# Side-chain requirements of a minibinder against the UPF0102 protein DRI71_00315

## The starting design

The starting design was a 94-residue helical minibinder, modelled against the UPF0102 protein DRI71_00315 from Bacteroidota. Every structure and outcome described here was computed, not measured.

Target sequence: MINRKRIGDRGEDNAVNFLLANGYEVLQRNFRFGRGEVDIIAQKSEILVFIEVKTRKNTNYGYPETFLSEPQQERIHLAAEEYVIQNKWQGNIRFDIISILWDADTSNFEHFEDAF

Starting design: MNPQLKKLKRMLRRMKEYFEEYSDKLDERDREKAERLIEEFEEKFEEFKELAEDPDSDPEEALRVHREAKRIYIKFLSILAKEILRERRRRRRR

In silico complex, binder last:
């Protein structure tokens, strides 16, 4: 129970490392504007990707869209809109979920592209 | 409602809200282009809806139409971005 914030940070750090290993450039983390927020903003080729990270210890539950409530999806969409405006992004955008199954000393990553 | 259709409907609502707020600050060329992009988005929205409702349709075609709609949305925001950012600077200065 010690370092609950550090455990969450470790999950997001692992997601960043996963993205870098898969050819993404990580542009920003924990972007917030008004009601909008998103864990990771990354780019691969001409696609700007807004990524929410879910760290799970053991899950048999459903499909990726059940990982995020509708209010959380809306907050991420608002963050994306603002980032696009601020940076004058003209390429495509995508919304992904990275699910990290925390299992002892291994991380099993599921990357759900265009999940929401 | 189909989740992807719901996403497009949200984008259309946001485009119309931005247009209502900023259209009179755009020059005529940009205003006409922004208005045309809203019309094009509406066409892609209806096209996607028809594909999504047709059990015989090609799912890859539906995905392509959805991506085209998103591209129109981004192009629309690009046209308005300068005025949106300028107005925010004015609010900060006042």
């Amino acid at each position: 129970m010690i370092n609950r914030k550090r455990i969450g940070d470790r999950g997001e750090d692992n997601a960043v490392n996963f993205l870098l290993a898969n050819g993404y450039e990580v542009l920003q983390r924990n972007f917030r504007f008004g009601r909008g927020e998103v864990d990771i903003i990354a780019q691969k080729s001409e696609i700007l990707v807004f990524i929410e990270v879910k760290t799970r210890k053991n899950t048999n539950y459903g499909y990726p869209e059940t990982f995020l409530s509708e209010p959380q999806q809306e907050r991420i969409h608002l963050a994306a809109e603002e980032y696009v405006i601020q940076n004058k992004w003209q390429g495509n955008i995508r919304f992904d979920i990275i699910s990290i199954l925390w299992d002892a000393d291994t991380s099993n990553f599921e990357h759900f592209e265009d999940a929401f | 409602m189909n989740p992807q259709l719901k996403k497009l409907k949200r984008m259309l609502r946001r485009m119309k809200e931005y247009f209502e707020e900023y259209s009179d600050k755009l020059d005529e060329r940009d205003r006409e282009k922004a208005e045309r992009l809203i019309e094009e988005f509406e066409e892609k929205f209806e096209e996607f809806k028809e594909l999504a409702e047709d059990p015989d349709s090609d799912p890859e075609e539906a995905l392509r139409v959805h991506r085209e709609a998103k591209r129109i949305y981004i192009k629309f925001l690009s046209i308005l971005a300068k005025e949106i950012l300028r107005e925010r600077r004015r609010r900060r200065r006042r």

Binder helices 1 and 3 formed the interface. From helix 1, Lys6, Arg10 and Arg14 made salt bridges with Glu70, Glu74 and Glu81 along an acidic target helix. Helix 3 met the target's Val84, Ile85 and strand residue Ile93, and its Arg88 paired with target Glu82. Each trial was compared with the current lead, initially this design.

## The flanks of the interface

The first trial, K7R, replaced a lysine hydrogen-bonded to the backbone of target Phe116. The modelled interface was essentially unchanged, and lysine was retained. Arginine kept that bond, packed against target His77 and Phe116 and formed a salt bridge with target Asp114, but these additions brought no evident benefit.

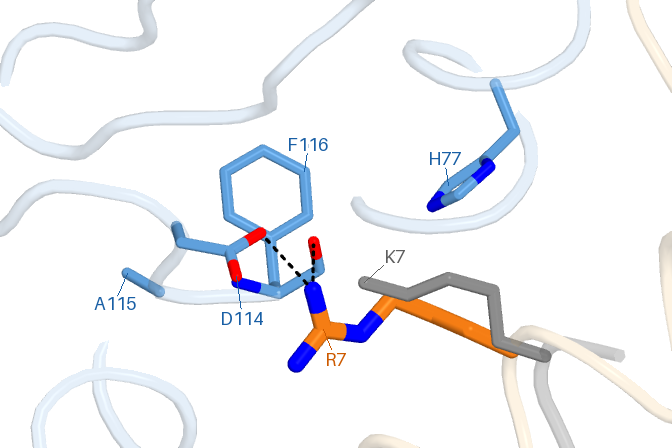
K7R near target His77, Asp114 and Phe116, with the old side chain in gray, the new in orange and target residues in blue. The close-ups each come from a single predicted structure, whose polar contacts are dashed; the description keeps to bonds found in a majority of the models.

In S78L/L85H, the original serine grazed target Gln90, while the leucine rested on target Ile85 and Gln86. The pair was predicted to destabilize the complex and was discarded. Leu78 packed against target Lys88 and Gln90, His85 hydrogen-bonded to target Glu82, and binder Arg10 lost its partners. Giving up nonpolar packing at position 85 may have been costly, although neither substitution was isolated.

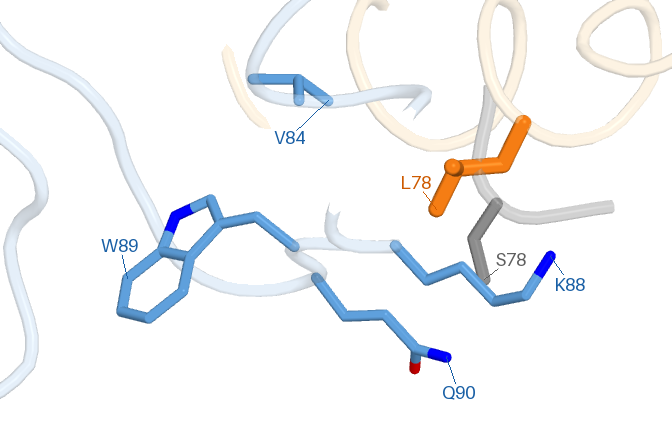
S78L beside target Val84, Lys88, Trp89 and Gln90.

A81L enlarged an alanine in marginal contact with target Ile85. By the model, this variant was far less likely to bind, and it was dropped. It could not be placed reliably on the target, plausibly because leucine did not fit where helix 3 approached so closely.

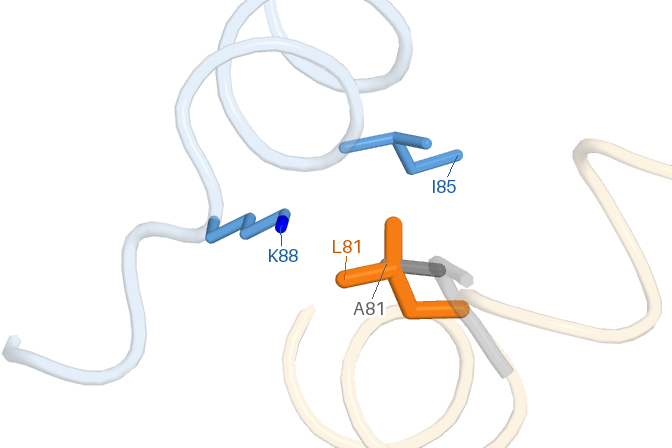
A81L near target Ile85 and Lys88.

Q4K altered a glutamine near the binder's N-terminus that had no persistent target contact. The modelled interface improved, and this design became the current lead. Lys4 formed a salt bridge with target Asp114 and hydrogen-bonded to its backbone. A positive charge here probably anchored the start of helix 1 to the target's C-terminal loop.

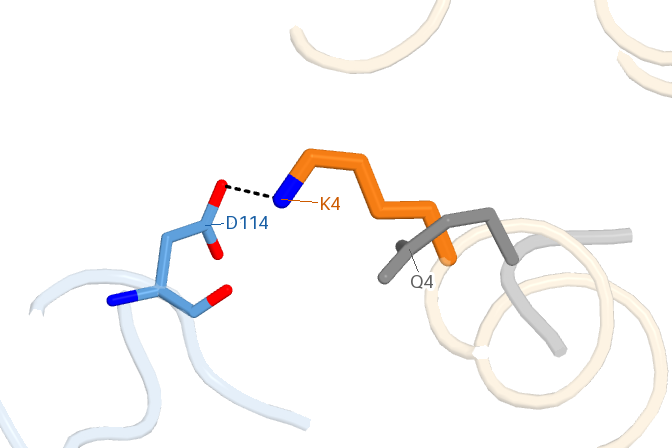
Q4K beside target Asp114.

## The face of the target helix

L77F/S78N changed a leucine packed on target Ile85, together with the serine that brushed target Gln90. The combination was predicted to be severely damaging and was not kept. No dependable binding arrangement emerged. A rigid aromatic ring might have crowded the target helix, but this trial alone could not apportion the effect.

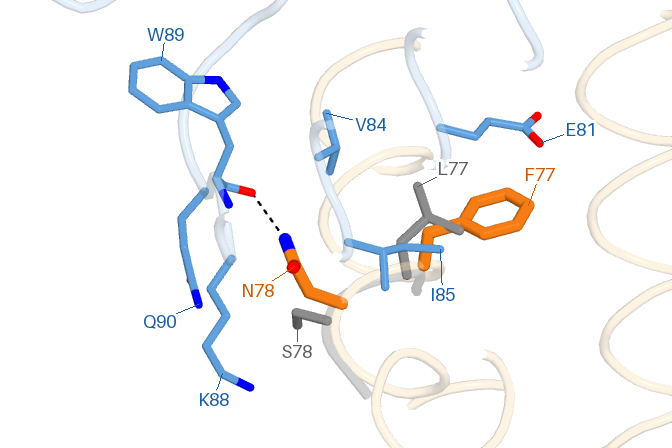
L77F/S78N near target Glu81, Val84, Ile85 and Gln90.

R10F removed an arginine that paired with target Glu74 and lay against target His77. The modelled interaction grew stronger, and the substitution joined Lys4 in the current lead. Phe10 packed on those same target residues, while binder Lys7 lost its links to target Asp114 and Phe116. A flat ring covering the histidine and the glutamate's aliphatic stem apparently served better than an exposed ion pair.

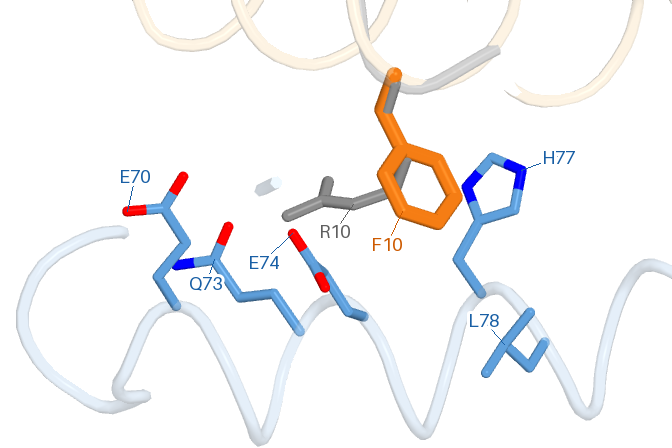
R10F against target Glu74, His77 and Leu78.

F10W/K70T enlarged that ring and replaced a lysine that bonded to the backbone of target Ile93 and paired with target Asp114. The pair was predicted to be tolerated, without displacing the lead. Trp10 lay further along the target helix, on His77, Leu78 and Glu81, and binder Arg14 lost packing there. Thr70 merely packed on target Ile93. Gains and losses may have offset each other.

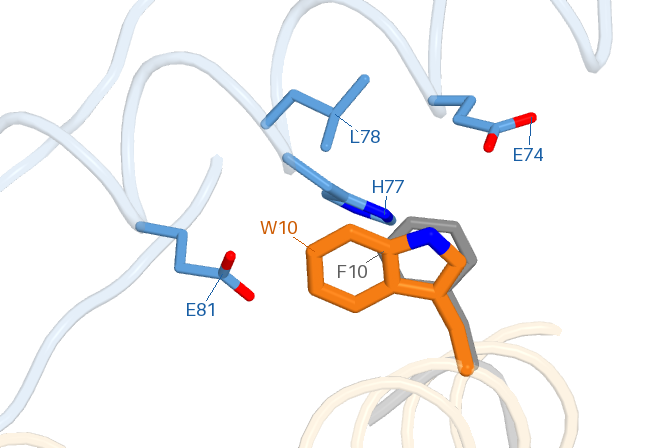
F10W alongside target Glu74, His77, Leu78 and Glu81.

## The target strand and the binder's periphery

R67L concerned a helix 3 arginine without a lasting target partner. Predicted binding stayed about level, so arginine remained. Leucine made no stable contact either, and a new hydrogen bond from binder Arg71 to target Asn92 seemed to matter little.

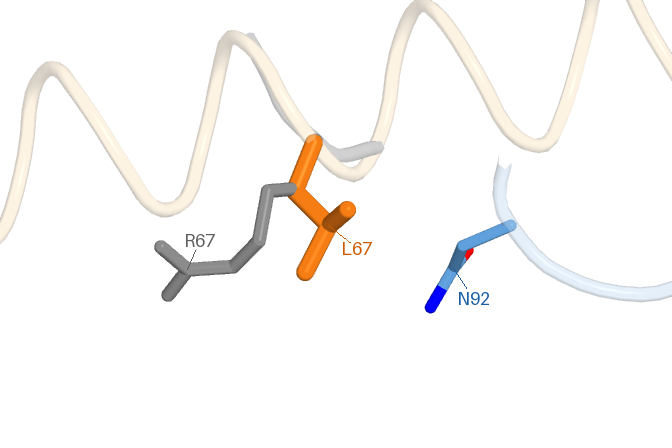
R67L near target Asn92.

Y18L/I74V shortened both a tyrosine that packed on and hydrogen-bonded to target Glu81 and an isoleucine that touched target Val84, Gln90 and Ile93. Together they were predicted to stabilize the complex, and both entered the current lead. Leu18 scarcely reached the glutamate, while Val74 still met target Gln90 and Ile93. Binder Arg71, Tyr73 and Leu77 gained packing on target Asn92, Ile93 and Glu81, respectively. Reduced bulk may have let helix 3 settle more snugly, though neither substitution could be credited separately.

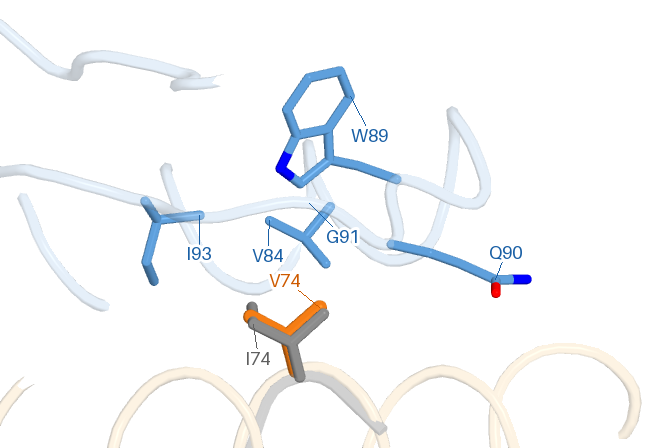
I74V near target Val84, Gln90 and Ile93.

K33R exchanged a helix 2 lysine that made no regular target contact. The modelled interface neither improved nor deteriorated, and the lead stood. Arginine preserved the charge and likewise stayed clear of the target.

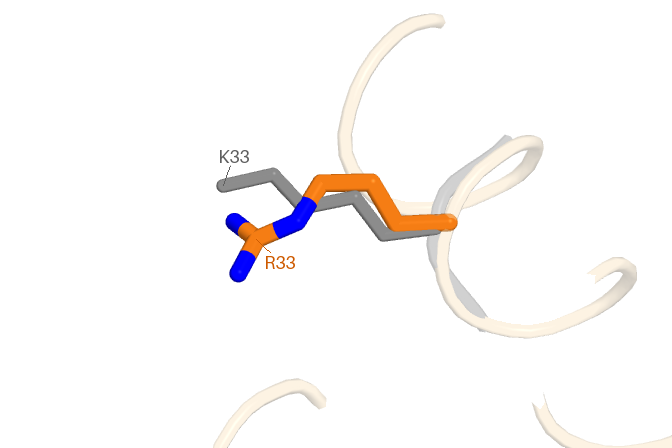
K33R, with no target residue near enough to be drawn.

K82D reversed the charge of a helix 3 lysine that lacked a target partner. The substitution was predicted to be neutral and was set aside. Asp82 formed a salt bridge with target Lys88, but such a peripheral pair may barely repay the cost of shedding water.

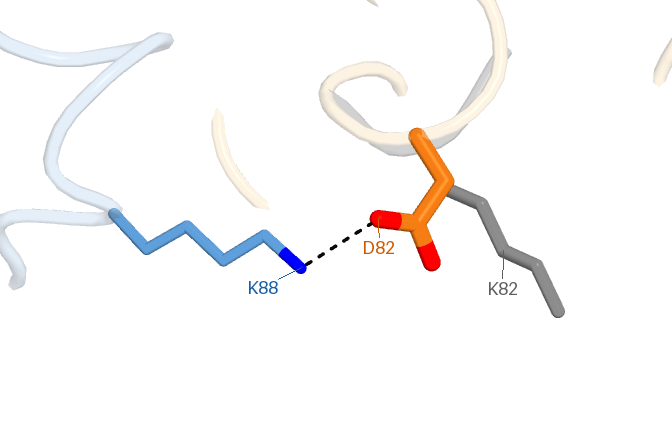
K82D beside target Lys88.

F45L replaced a helix 2 phenylalanine that did not consistently touch the target. By the model, binding was about as likely as before, and phenylalanine was kept. Leucine also lay outside the interface, which probably explained the indifference.

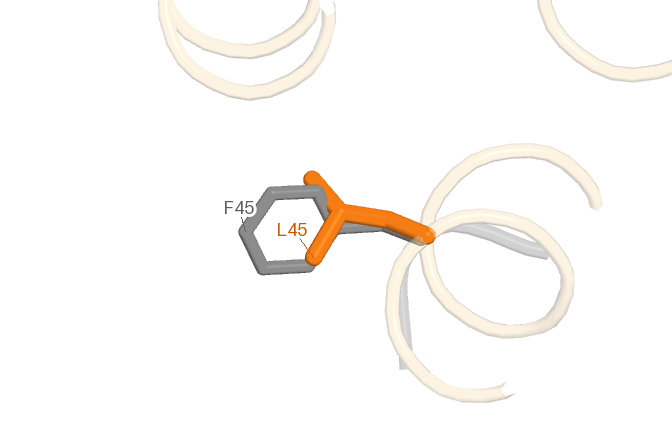
F45L, with no target residue within drawing range.

## Around the target's loops

K7M/R71Q removed a pair of positive charges. In the current lead, Lys7 hydrogen-bonded to target His77 and packed on target Phe95 and Phe116, while Arg71 leaned on target Asn92. The modelled interaction held steady, and neither substitution was adopted. Met7 packed on the same aromatic residues, and Gln71 hydrogen-bonded to the asparagine. Binder Pro3 and Lys4 gained contact with target Phe116, perhaps compensating for the loss of the Lys4 salt bridge.

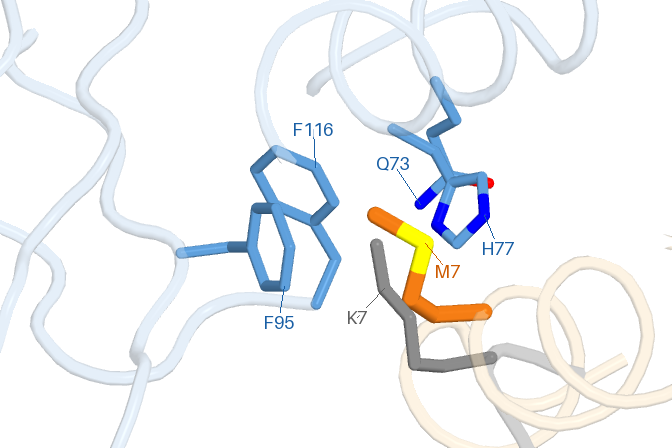
K7M among target Gln73, His77, Phe95 and Phe116.

S78N was then tested alone, on a serine that by now had no sustained target contact. It was predicted to be tolerated, with no advantage, and serine stayed. Asn78 packed on target Lys88 and hydrogen-bonded to target Gln90 and the Trp89 backbone, possibly just replacing bonds to water. This implicated Phe77 in the earlier L77F/S78N result, although the lead had changed in between.

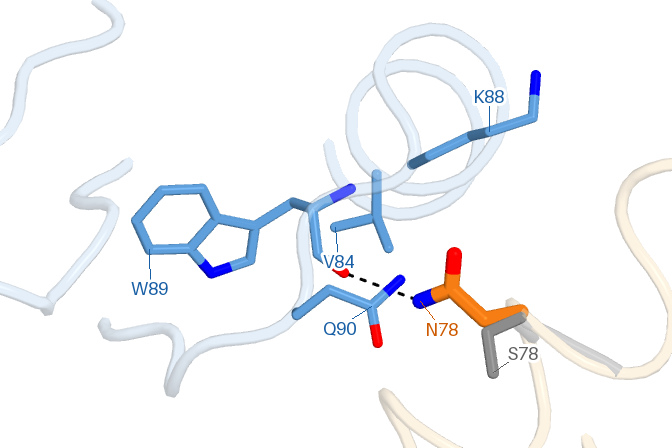
S78N beside target Lys88, Trp89 and Gln90.

K70Q neutralized the lysine that engaged target Asp114 and the backbone of target Ile93. The predicted stability of the complex hardly moved, leaving the lead in place. Glutamine kept the backbone bond without the salt bridge. Together with the threonine variant, this suggested that a charge was dispensable here.

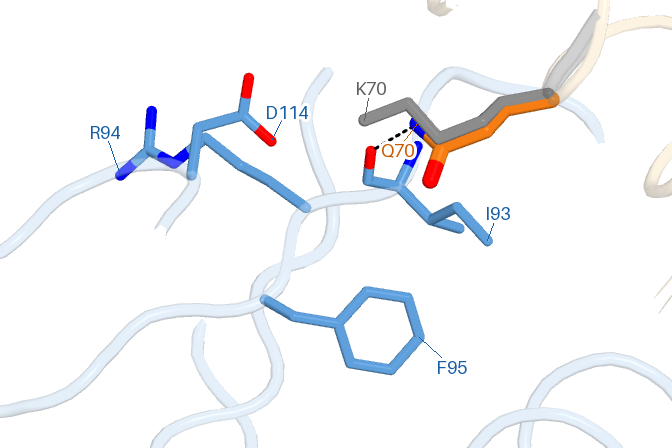
K70Q near target Ile93, Arg94, Phe95 and Asp114.

K7M by itself replaced the lysine lying among target His77, Phe95 and Phe116. The modelled interface was comparable, and the substitution was not carried forward. Methionine packed on those residues and on target Gln73, while binder Lys4 again lost its salt bridge and met target Phe116. Since lysine, arginine and methionine behaved similarly, a long, flexible side chain probably mattered more than charge.

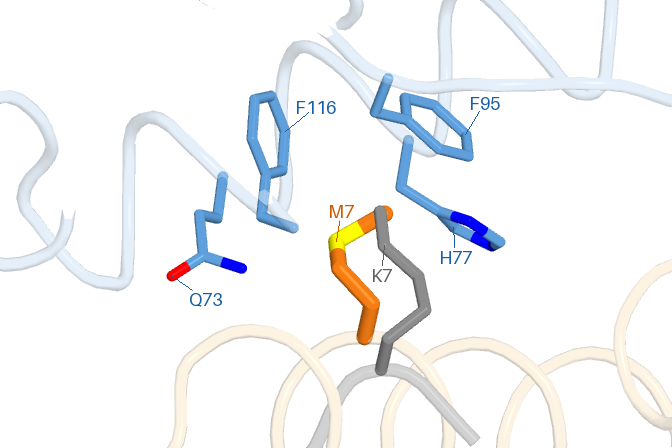
K7M next to target Gln73, His77, Phe95 and Phe116.

## The resulting interface

The best design overall carried Q4K/R10F/Y18L/I74V. By the model, it was far more likely to bind than the starting design, and its interface was predicted with confidence.

Final design: MNPKLKKLKFMLRRMKELFEEYSDKLDERDREKAERLIEEFEEKFEEFKELAEDPDSDPEEALRVHREAKRIYVKFLSILAKEILRERRRRRRR

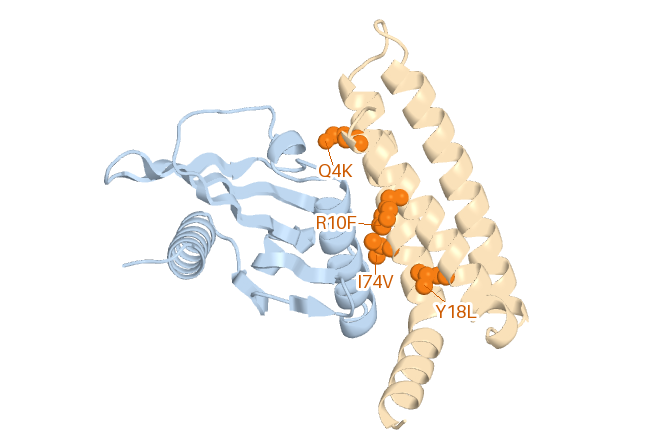
The whole final complex, with the target in pale blue, the binder in pale orange and side chains differing from the start as orange spheres.

On binder helix 1, the predictions favored a lysine at position 4 for target Asp114, a long side chain at 7 against target Phe95 and Phe116, and an aromatic ring at 10 over target Glu74, His77 and Leu78. Binder Arg13, Arg14 and Arg88, never varied, complemented the acidic target helix at Glu74, Glu81 and Glu82.

On helix 3, the predictions favored compact nonpolar packing. Val74, introduced together with Leu18, met target Gln90 and Ile93, while binder Leu77, Ile84 and Leu85 surrounded target Ile85. Binder Tyr73 hydrogen-bonded to target His77 and Glu81, and position 70 accepted an uncharged polar residue beside the target strand.

The clearest thing to avoid was added bulk facing target Ile85, at binder position 81 and probably 77. Replacing Leu85 with a polar residue was also suspect. Extra polar contacts around target Lys88 and Gln90, like the substitutions tried on helix 2, offered no predicted gain.